Shaping a minibinder against S-adenosylmethionine synthase

The starting design is a 67-residue minibinder that lays its strands and neighbouring loops against a group of strands in bacterial S-adenosylmethionine synthase. Every structure and binding outcome here is predicted by computer rather than measured.

Target sequence: MSTVLTSTDAPATVTYTFTSESVSEGHPDKVCDYIADSILDAHLQQDLASRVACEVLVKEDHVVLAGEITSNAKVDFEAVVRQAIREIGYTDADQPFHADTVKIVSLLSAQAAEIAQGVDEDTSESGEQGAGDQGIMFGYATNETPELMPLPILLSHRLSRILAQHRKAGTVSWLRPDSKTQVSVVYEGNTPVAVTDVLISTQHSADVSREEIRHFVVTTVIPEALGSWYHDDVRVMVNPTGSFVQGGPSADAGVTGRKIIVDTYGGMGRHGGGAFSGKDPSKVDRSGAYFCRFVAREIVKAGLAQRAEVQVAYAIGVAQPVSVKVDTFGTGDARAAAEYVRENFDFRPAAIIERLELLQPIYRQTTNYGHFGKSELPWER

Starting binder: DDFYGDILYMELIKREDGYDFLGVFTNKKDPDKINLVHVKLKDGKVIGKKTEIYPKSEMDEVIKRYQ

A model of the two together, with the target as the first chain:
Amino acid sequence: MSTVLTSTDAPATVTYTFTSESVSEGHPDKVCDYIADSILDAHLQQDLASRVACEVLVKEDHVVLAGEITSNAKVDFEAVVRQAIREIGYTDADQPFHADTVKIVSLLSAQAAEIAQGVDEDTSESGEQGAGDQGIMFGYATNETPELMPLPILLSHRLSRILAQHRKAGTVSWLRPDSKTQVSVVYEGNTPVAVTDVLISTQHSADVSREEIRHFVVTTVIPEALGSWYHDDVRVMVNPTGSFVQGGPSADAGVTGRKIIVDTYGGMGRHGGGAFSGKDPSKVDRSGAYFCRFVAREIVKAGLAQRAEVQVAYAIGVAQPVSVKVDTFGTGDARAAAEYVRENFDFRPAAIIERLELLQPIYRQTTNYGHFGKSELPWER
Amino acid sequence: DDFYGDILYMELIKREDGYDFLGVFTNKKDPDKINLVHVKLKDGKVIGKKTEIYPKSEMDEVIKRYQ
């Protein structure tokens, strides 16, 4: 009974180019995200019940921390911030934004957690932890790569990470922390066919030539990052506007939550608008999005679709989601996938936290080079 | 006690001898309101702080007042 002939209804294979970008950990917005997640992890290391909503602004030689913390942890904010900046690599004497000299201003409201904080479960209508705010979150997965991630964002992150690894290893002396990468991929339908374009803008010291920068990037970084996707016909642009000596917070202000597309799917999957960094797992903006990613991966791994996107919606104070939607992009039976999700996954905030083991100081590991596709993280296992 | 909902806007404004921080946050008690936080900084230290509540619809106008 193959007379339900899906082949006659299949659209012609569509060829298109999709482009994603990544930014380094030294980009001003990612500096903020890493500081925020470092503050979060510092609290979780001492008190797993910490409630953290930390926002960060960086500009010139200033760091401003703002937000609310409820925790029994005792955290030296200045020490955490300076160490985060040091780990990023703003430690060269030519950097005006520098771990040792930056001015740090805390506007965080921090208070101790009383035993009555367990009241969240006792005061909810159902006696369980409800969502802390309304909102929608998405998660996406695709079988086009072993990581179950879109190739353009995966390769963009790989370029940025490998460039930073060479910087930190001292392979060359002139790399500085701020960079951006961009990768364009030709698709036939859902299948990536070729990388067509790579753009790298990388901060550097004043004493290196454009030719030396290009030579290193073209001969070392790009082949290593692209791996089997590399070929001689890839169009490469390196620092196309010329010099990139002034970078990081000295060149442009940064704010937490300004790279949410870089953090997720590079534009291939949807985003609900809520940023992740600086938020403990009780915030469904983060935990809900992580769980949607986990569930989307499970749909693809179960063979129910080649591509899957999951949307969850919450109302404030209500543990059960308002809705859960599954889209298979025509690569599977969306009704069957939705049924699989309903039967196998519990989207209540407390259930998410337990299932993904989110009460851990793991959030610094998530911050840079994508929150998804890292096999060591609970939602990627 | 709970001025800091979600961040809507942050800016560090350079002044002649210091900086002003301007932050706008949602109001946790009233979704139609915003909290505007204005902080004066000199040598990395807070020398003045003021928090005001405005209708969310006035956000752009109020931000411009402080810029």

The binder's Ile7, Met10 and Leu12 cover a patch around target Glu55 and Leu57, while its Phe21, Val39 and Leu41 meet the hydrophobic Val64, Val105 and Leu107. Binder Tyr19 hydrogen-bonds to target Glu60, and binder Lys28 forms a salt bridge with Glu68. The binder's Asp2 and Asp6 sit near like charges, target Glu68 and Asp133 respectively.

Each design is made from, and compared with, the reference: the best binder so far, initially the starting one. All changes are in the binder.

Q: What happens with tryptophan in place of Asp43, a loop residue that grazes target Lys103?

A: Predicted affinity decreases sharply. The binder cannot be placed reliably, and the faint original contact does not explain so large a loss.

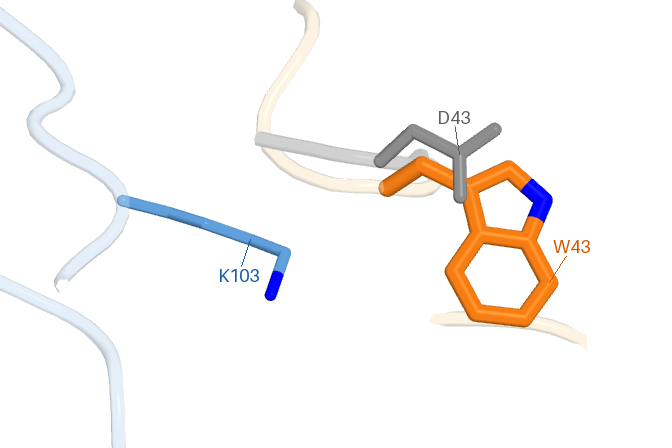
Tryptophan (orange) in place of Asp43 (gray), with target Lys103 (blue). Throughout, dashed lines are the polar contacts of just the one model drawn; the text counts only contacts that most of the models share.

Q: What about tyrosine in place of Met10 and histidine in place of Lys28? Met10, on the first strand, rests against target Glu55, Val56 and Leu57; Lys28, in a loop, pairs with Glu68.

A: This design is predicted to bind far worse, and its placement is uncertain. A rigid ring may not fit where methionine bends, and mostly neutral histidine is a poor salt-bridge partner. Either change could be responsible.

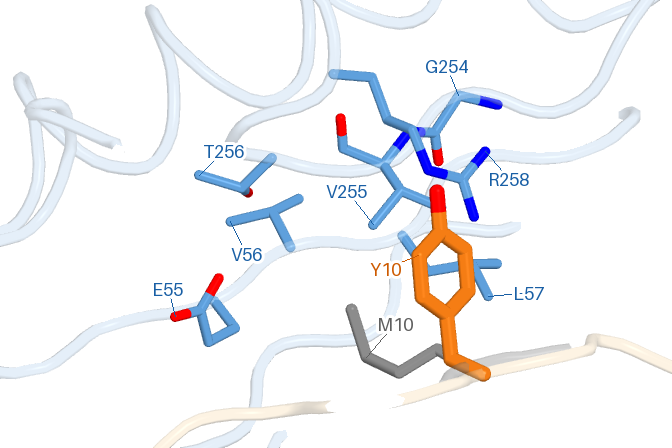
Tyrosine in place of Met10, overlaid on the earlier pose, with target residues including Glu55, Val56 and Leu57.

Q: How does the binder fare with isoleucine in place of both Thr26 and Val46? Thr26, on the second strand, has no lasting target contact; Val46, on the fourth, just reaches target Val105 and Leu107.

A: It outperforms the reference in silico, and both changes carry forward. Ile46 settles against Val105 and Leu107, while Ile26 stays off the interface. The extra carbon at 46 plausibly fills a hydrophobic gap, though neither change is tested alone.

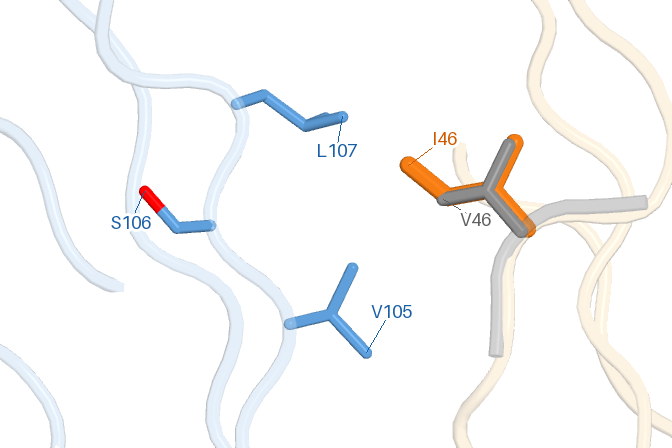
Isoleucine in place of Val46, with target Val105, Ser106 and Leu107.

Q: What follows from leucine in place of Met10 and tryptophan in place of Phe21? Met10 lies along target Glu55 to Leu57, and second-strand Phe21 covers Val64 and Leu107.

A: Predicted affinity decreases. Leu10 keeps Leu57 and reaches target Val255 but leaves Glu55 and Val56; Trp21 adds target Ala66. Binder Asp1 gains a backbone hydrogen bond to Glu68, while binder Lys14 loses a salt bridge with Glu60. The losses seem to outweigh the gains.

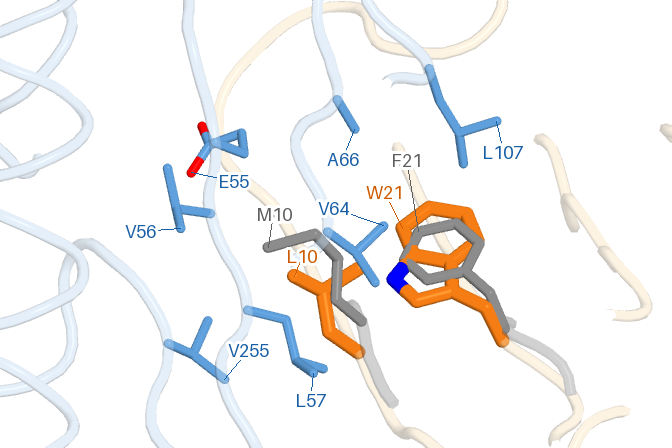
Leucine in place of Met10 and tryptophan in place of Phe21, with target residues including Leu57, Val64 and Leu107.

Q: And aspartate in place of Pro55, a fourth-strand residue without a consistent target partner?

A: Predicted affinity is essentially unchanged, so the reference stays. Asp55 finds no partner either, although the salt bridge from binder Lys28 to Glu68, missing in the reference, reappears.

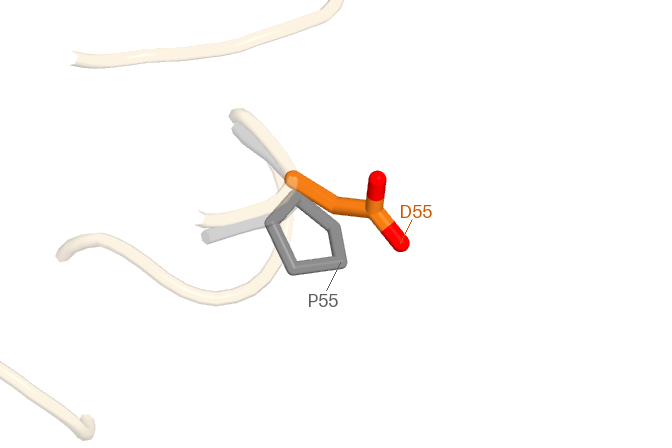
Aspartate in place of Pro55, with no target residue near enough to show.

Q: What does tyrosine do in place of Phe25, which brushes target Ala66 from the second strand?

A: The design performs about level in silico and is not kept. Tyr25 remains marginal to the interface. The Lys28 bridge returns, but binder Phe3 leaves target Gly67 and Leu107, shifts that may offset each other.

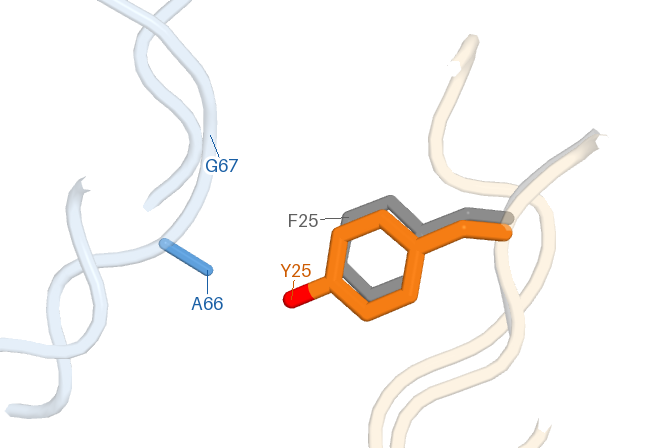
Tyrosine in place of Phe25, with target Ala66 and Gly67.

Q: What about glutamate in place of both Tyr4 and Leu12? Loop residue Tyr4 leans on target Glu68 and makes a backbone hydrogen bond to it. First-strand Leu12 nestles among target Leu57, Lys59 and His62, with a backbone hydrogen bond to Lys59.

A: The binder is predicted to bind far worse. No dependable arrangement emerges. Glu4 might repel Glu68, and Glu12 might bury a charge, but their effects cannot be separated.

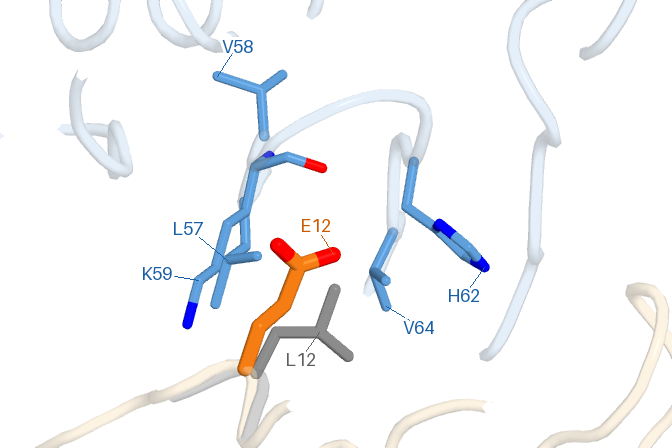
Glutamate in place of Leu12, overlaid on the earlier pose, with target residues including Leu57, Lys59 and His62.

Q: What comes of tryptophan in place of Leu12, in that same niche, with methionine in place of Phe25, beside target Ala66?

A: This design underperforms heavily in silico and has no trustworthy placement. Since position 25 accepts other side chains, crowding by Trp12 is the likelier, though unproven, cause.

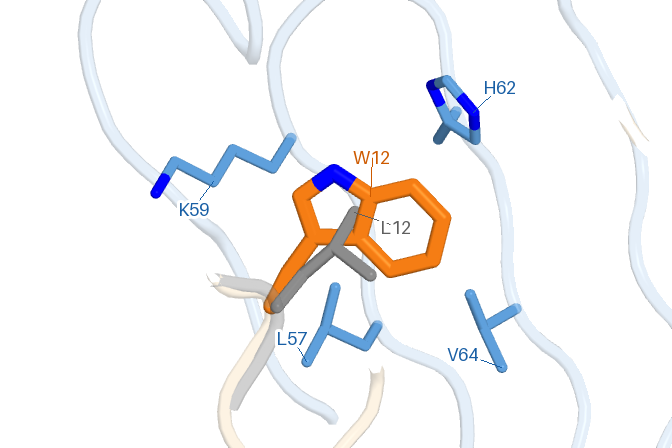
Tryptophan in place of Leu12, overlaid on the earlier pose, with target Leu57, Lys59, His62 and Val64.

Q: What if the only change is leucine in place of Met10, which contacts target Glu55, Val56 and Leu57?

A: Predicted affinity decreases greatly. Leu10 trades those partners for target Val255, suggesting that a shorter, branched chain cannot follow the target strand as methionine does. The loss is milder when Trp21 accompanies it, so tryptophan may partly compensate.

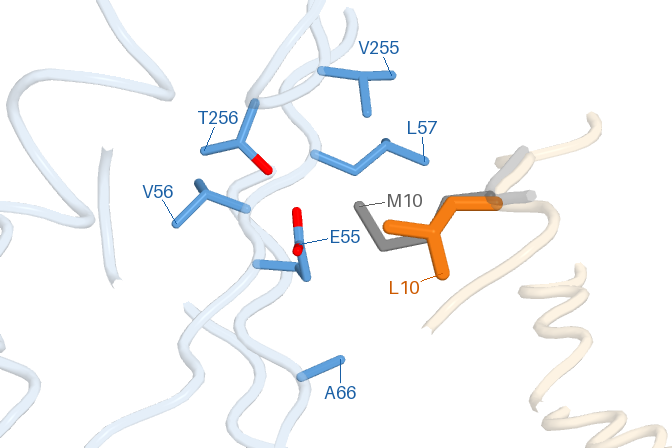
Leucine in place of Met10, with target residues including Glu55, Leu57 and Val255.

Q: How about asparagine in place of Phe25 and glutamate in place of Gly48? Phe25 skims target Ala66, and fourth-strand Gly48 has no regular contact.

A: The design is predicted to bind better and becomes the reference. Neither new residue holds on to the target. The Lys28 bridge returns, and binder Phe3 loses Gly67. That bridge also appears in designs with no gain, so the contacts leave this result unexplained.

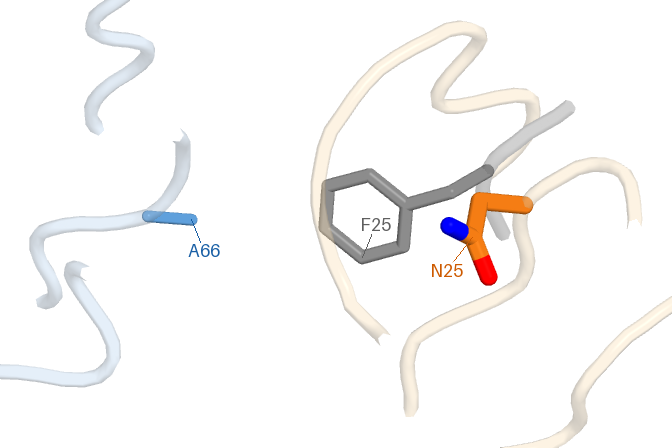
Asparagine in place of Phe25, with target Ala66.

Q: What happens with methionine in place of Lys28 and asparagine in place of Gly44? Lys28 pairs with target Glu68, and loop residue Gly44 lightly meets target His62 and Lys103 to Val105.

A: It underperforms the reference in silico. Asn44 rests on Lys103 and binder Phe3 regains Gly67, but Met28 has no stable partner. Losing the charge pair is a plausible cause, as is losing a flexible loop glycine.

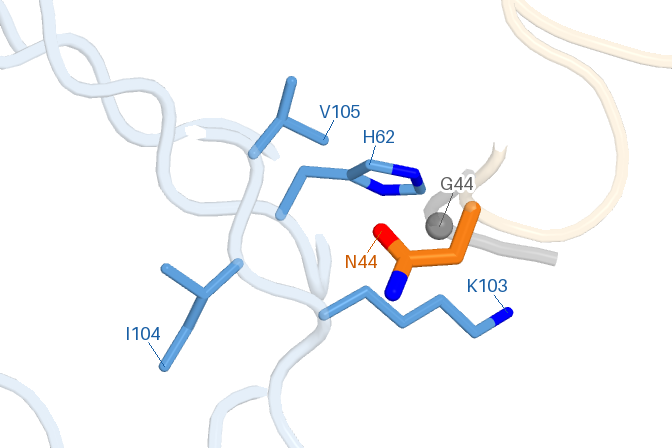
Asparagine in place of Gly44, with target His62, Lys103, Ile104 and Val105.

Q: And valine in place of Phe21 with glutamate in place of Val39? Phe21 covers target Val64 and Leu107, and third-strand Val39 now only grazes Leu107.

A: Predicted affinity decreases steeply, and the binder's position becomes uncertain. Removing the ring probably uncovers the hydrophobic patch, and a charge beside it may add to the cost.

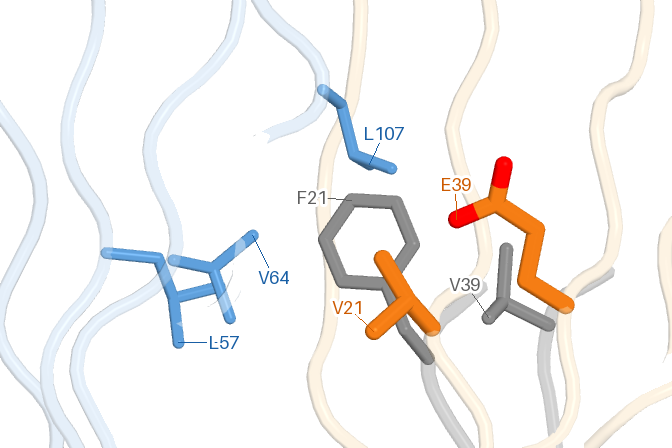
Valine in place of Phe21 and glutamate in place of Val39, with target Leu57, Val64 and Leu107.

Q: What does serine do in place of Tyr4, which now lies against target Gly67, Glu68 and Ser109?

A: Predicted affinity increases, and the change joins the reference. Ser4 keeps only a light touch on Glu68, so added contact is not the explanation. A small side chain may let the loop sit more comfortably.

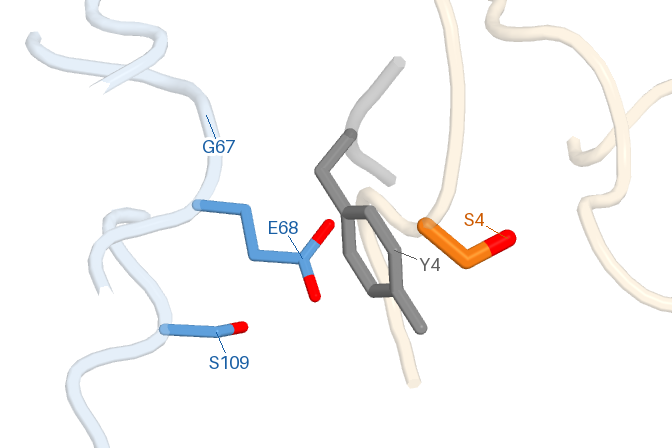
Serine in place of Tyr4, with target Gly67, Glu68 and Ser109.

Q: What about histidine in place of Phe3 and tyrosine in place of Asp43? Loop residue Phe3 presses against target Ala66, Gly67 and Leu107, while Asp43 brushes Lys103.

A: This design is predicted to bind worse. His3 loses its hold, and Tyr43 still only skims Lys103. The more polar ring at 3 probably suits that surface less well, although Tyr43 may contribute, given the result with tryptophan there.

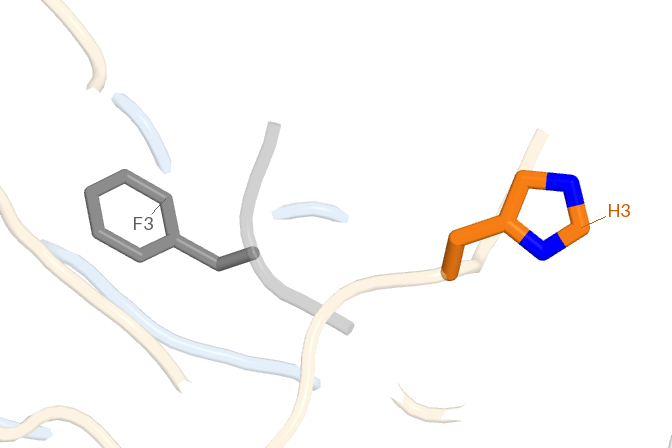
Histidine in place of Phe3, with the old binder overlaid on the new pose and no target residue near enough to show.

The best design overall carries Ser4, Asn25, Ile26, Ile46 and Glu48. It is predicted to bind far better than the start, with a confidently modelled interface.

Final binder: DDFSGDILYMELIKREDGYDFLGVNINKKDPDKINLVHVKLKDGKIIEKKTEIYPKSEMDEVIKRYQ

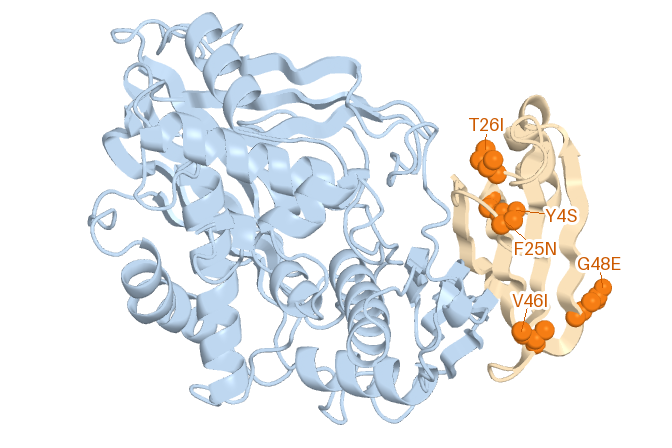
The final complex, with the target pale blue, the binder pale orange and side chains that differ from the start as orange spheres.

The predictions favor hydrophobic cover for the target's strands: flexible Met10 along Glu55 and Leu57, Ile7 beside Glu55 and Ala66, and medium-sized Leu12 by Leu57, Lys59 and His62. They favor phenylalanine at binder positions 3 and 21 around target Leu107, with aliphatic Val39, Leu41 and Ile46 over the Val105 and Leu107 patch. The target's acids suit a hydrogen-bonding Tyr19 at Glu60 and a positive Lys28 at Glu68. Small serine is preferred to tyrosine at binder position 4, and position 25 needs no ring.

The clearest changes to avoid are leucine at 10 and tryptophan at 43. Paired changes also argue, less firmly, against charge or bulk at 12, a small side chain at 21, an acid at 39, and giving up Phe3 or Lys28.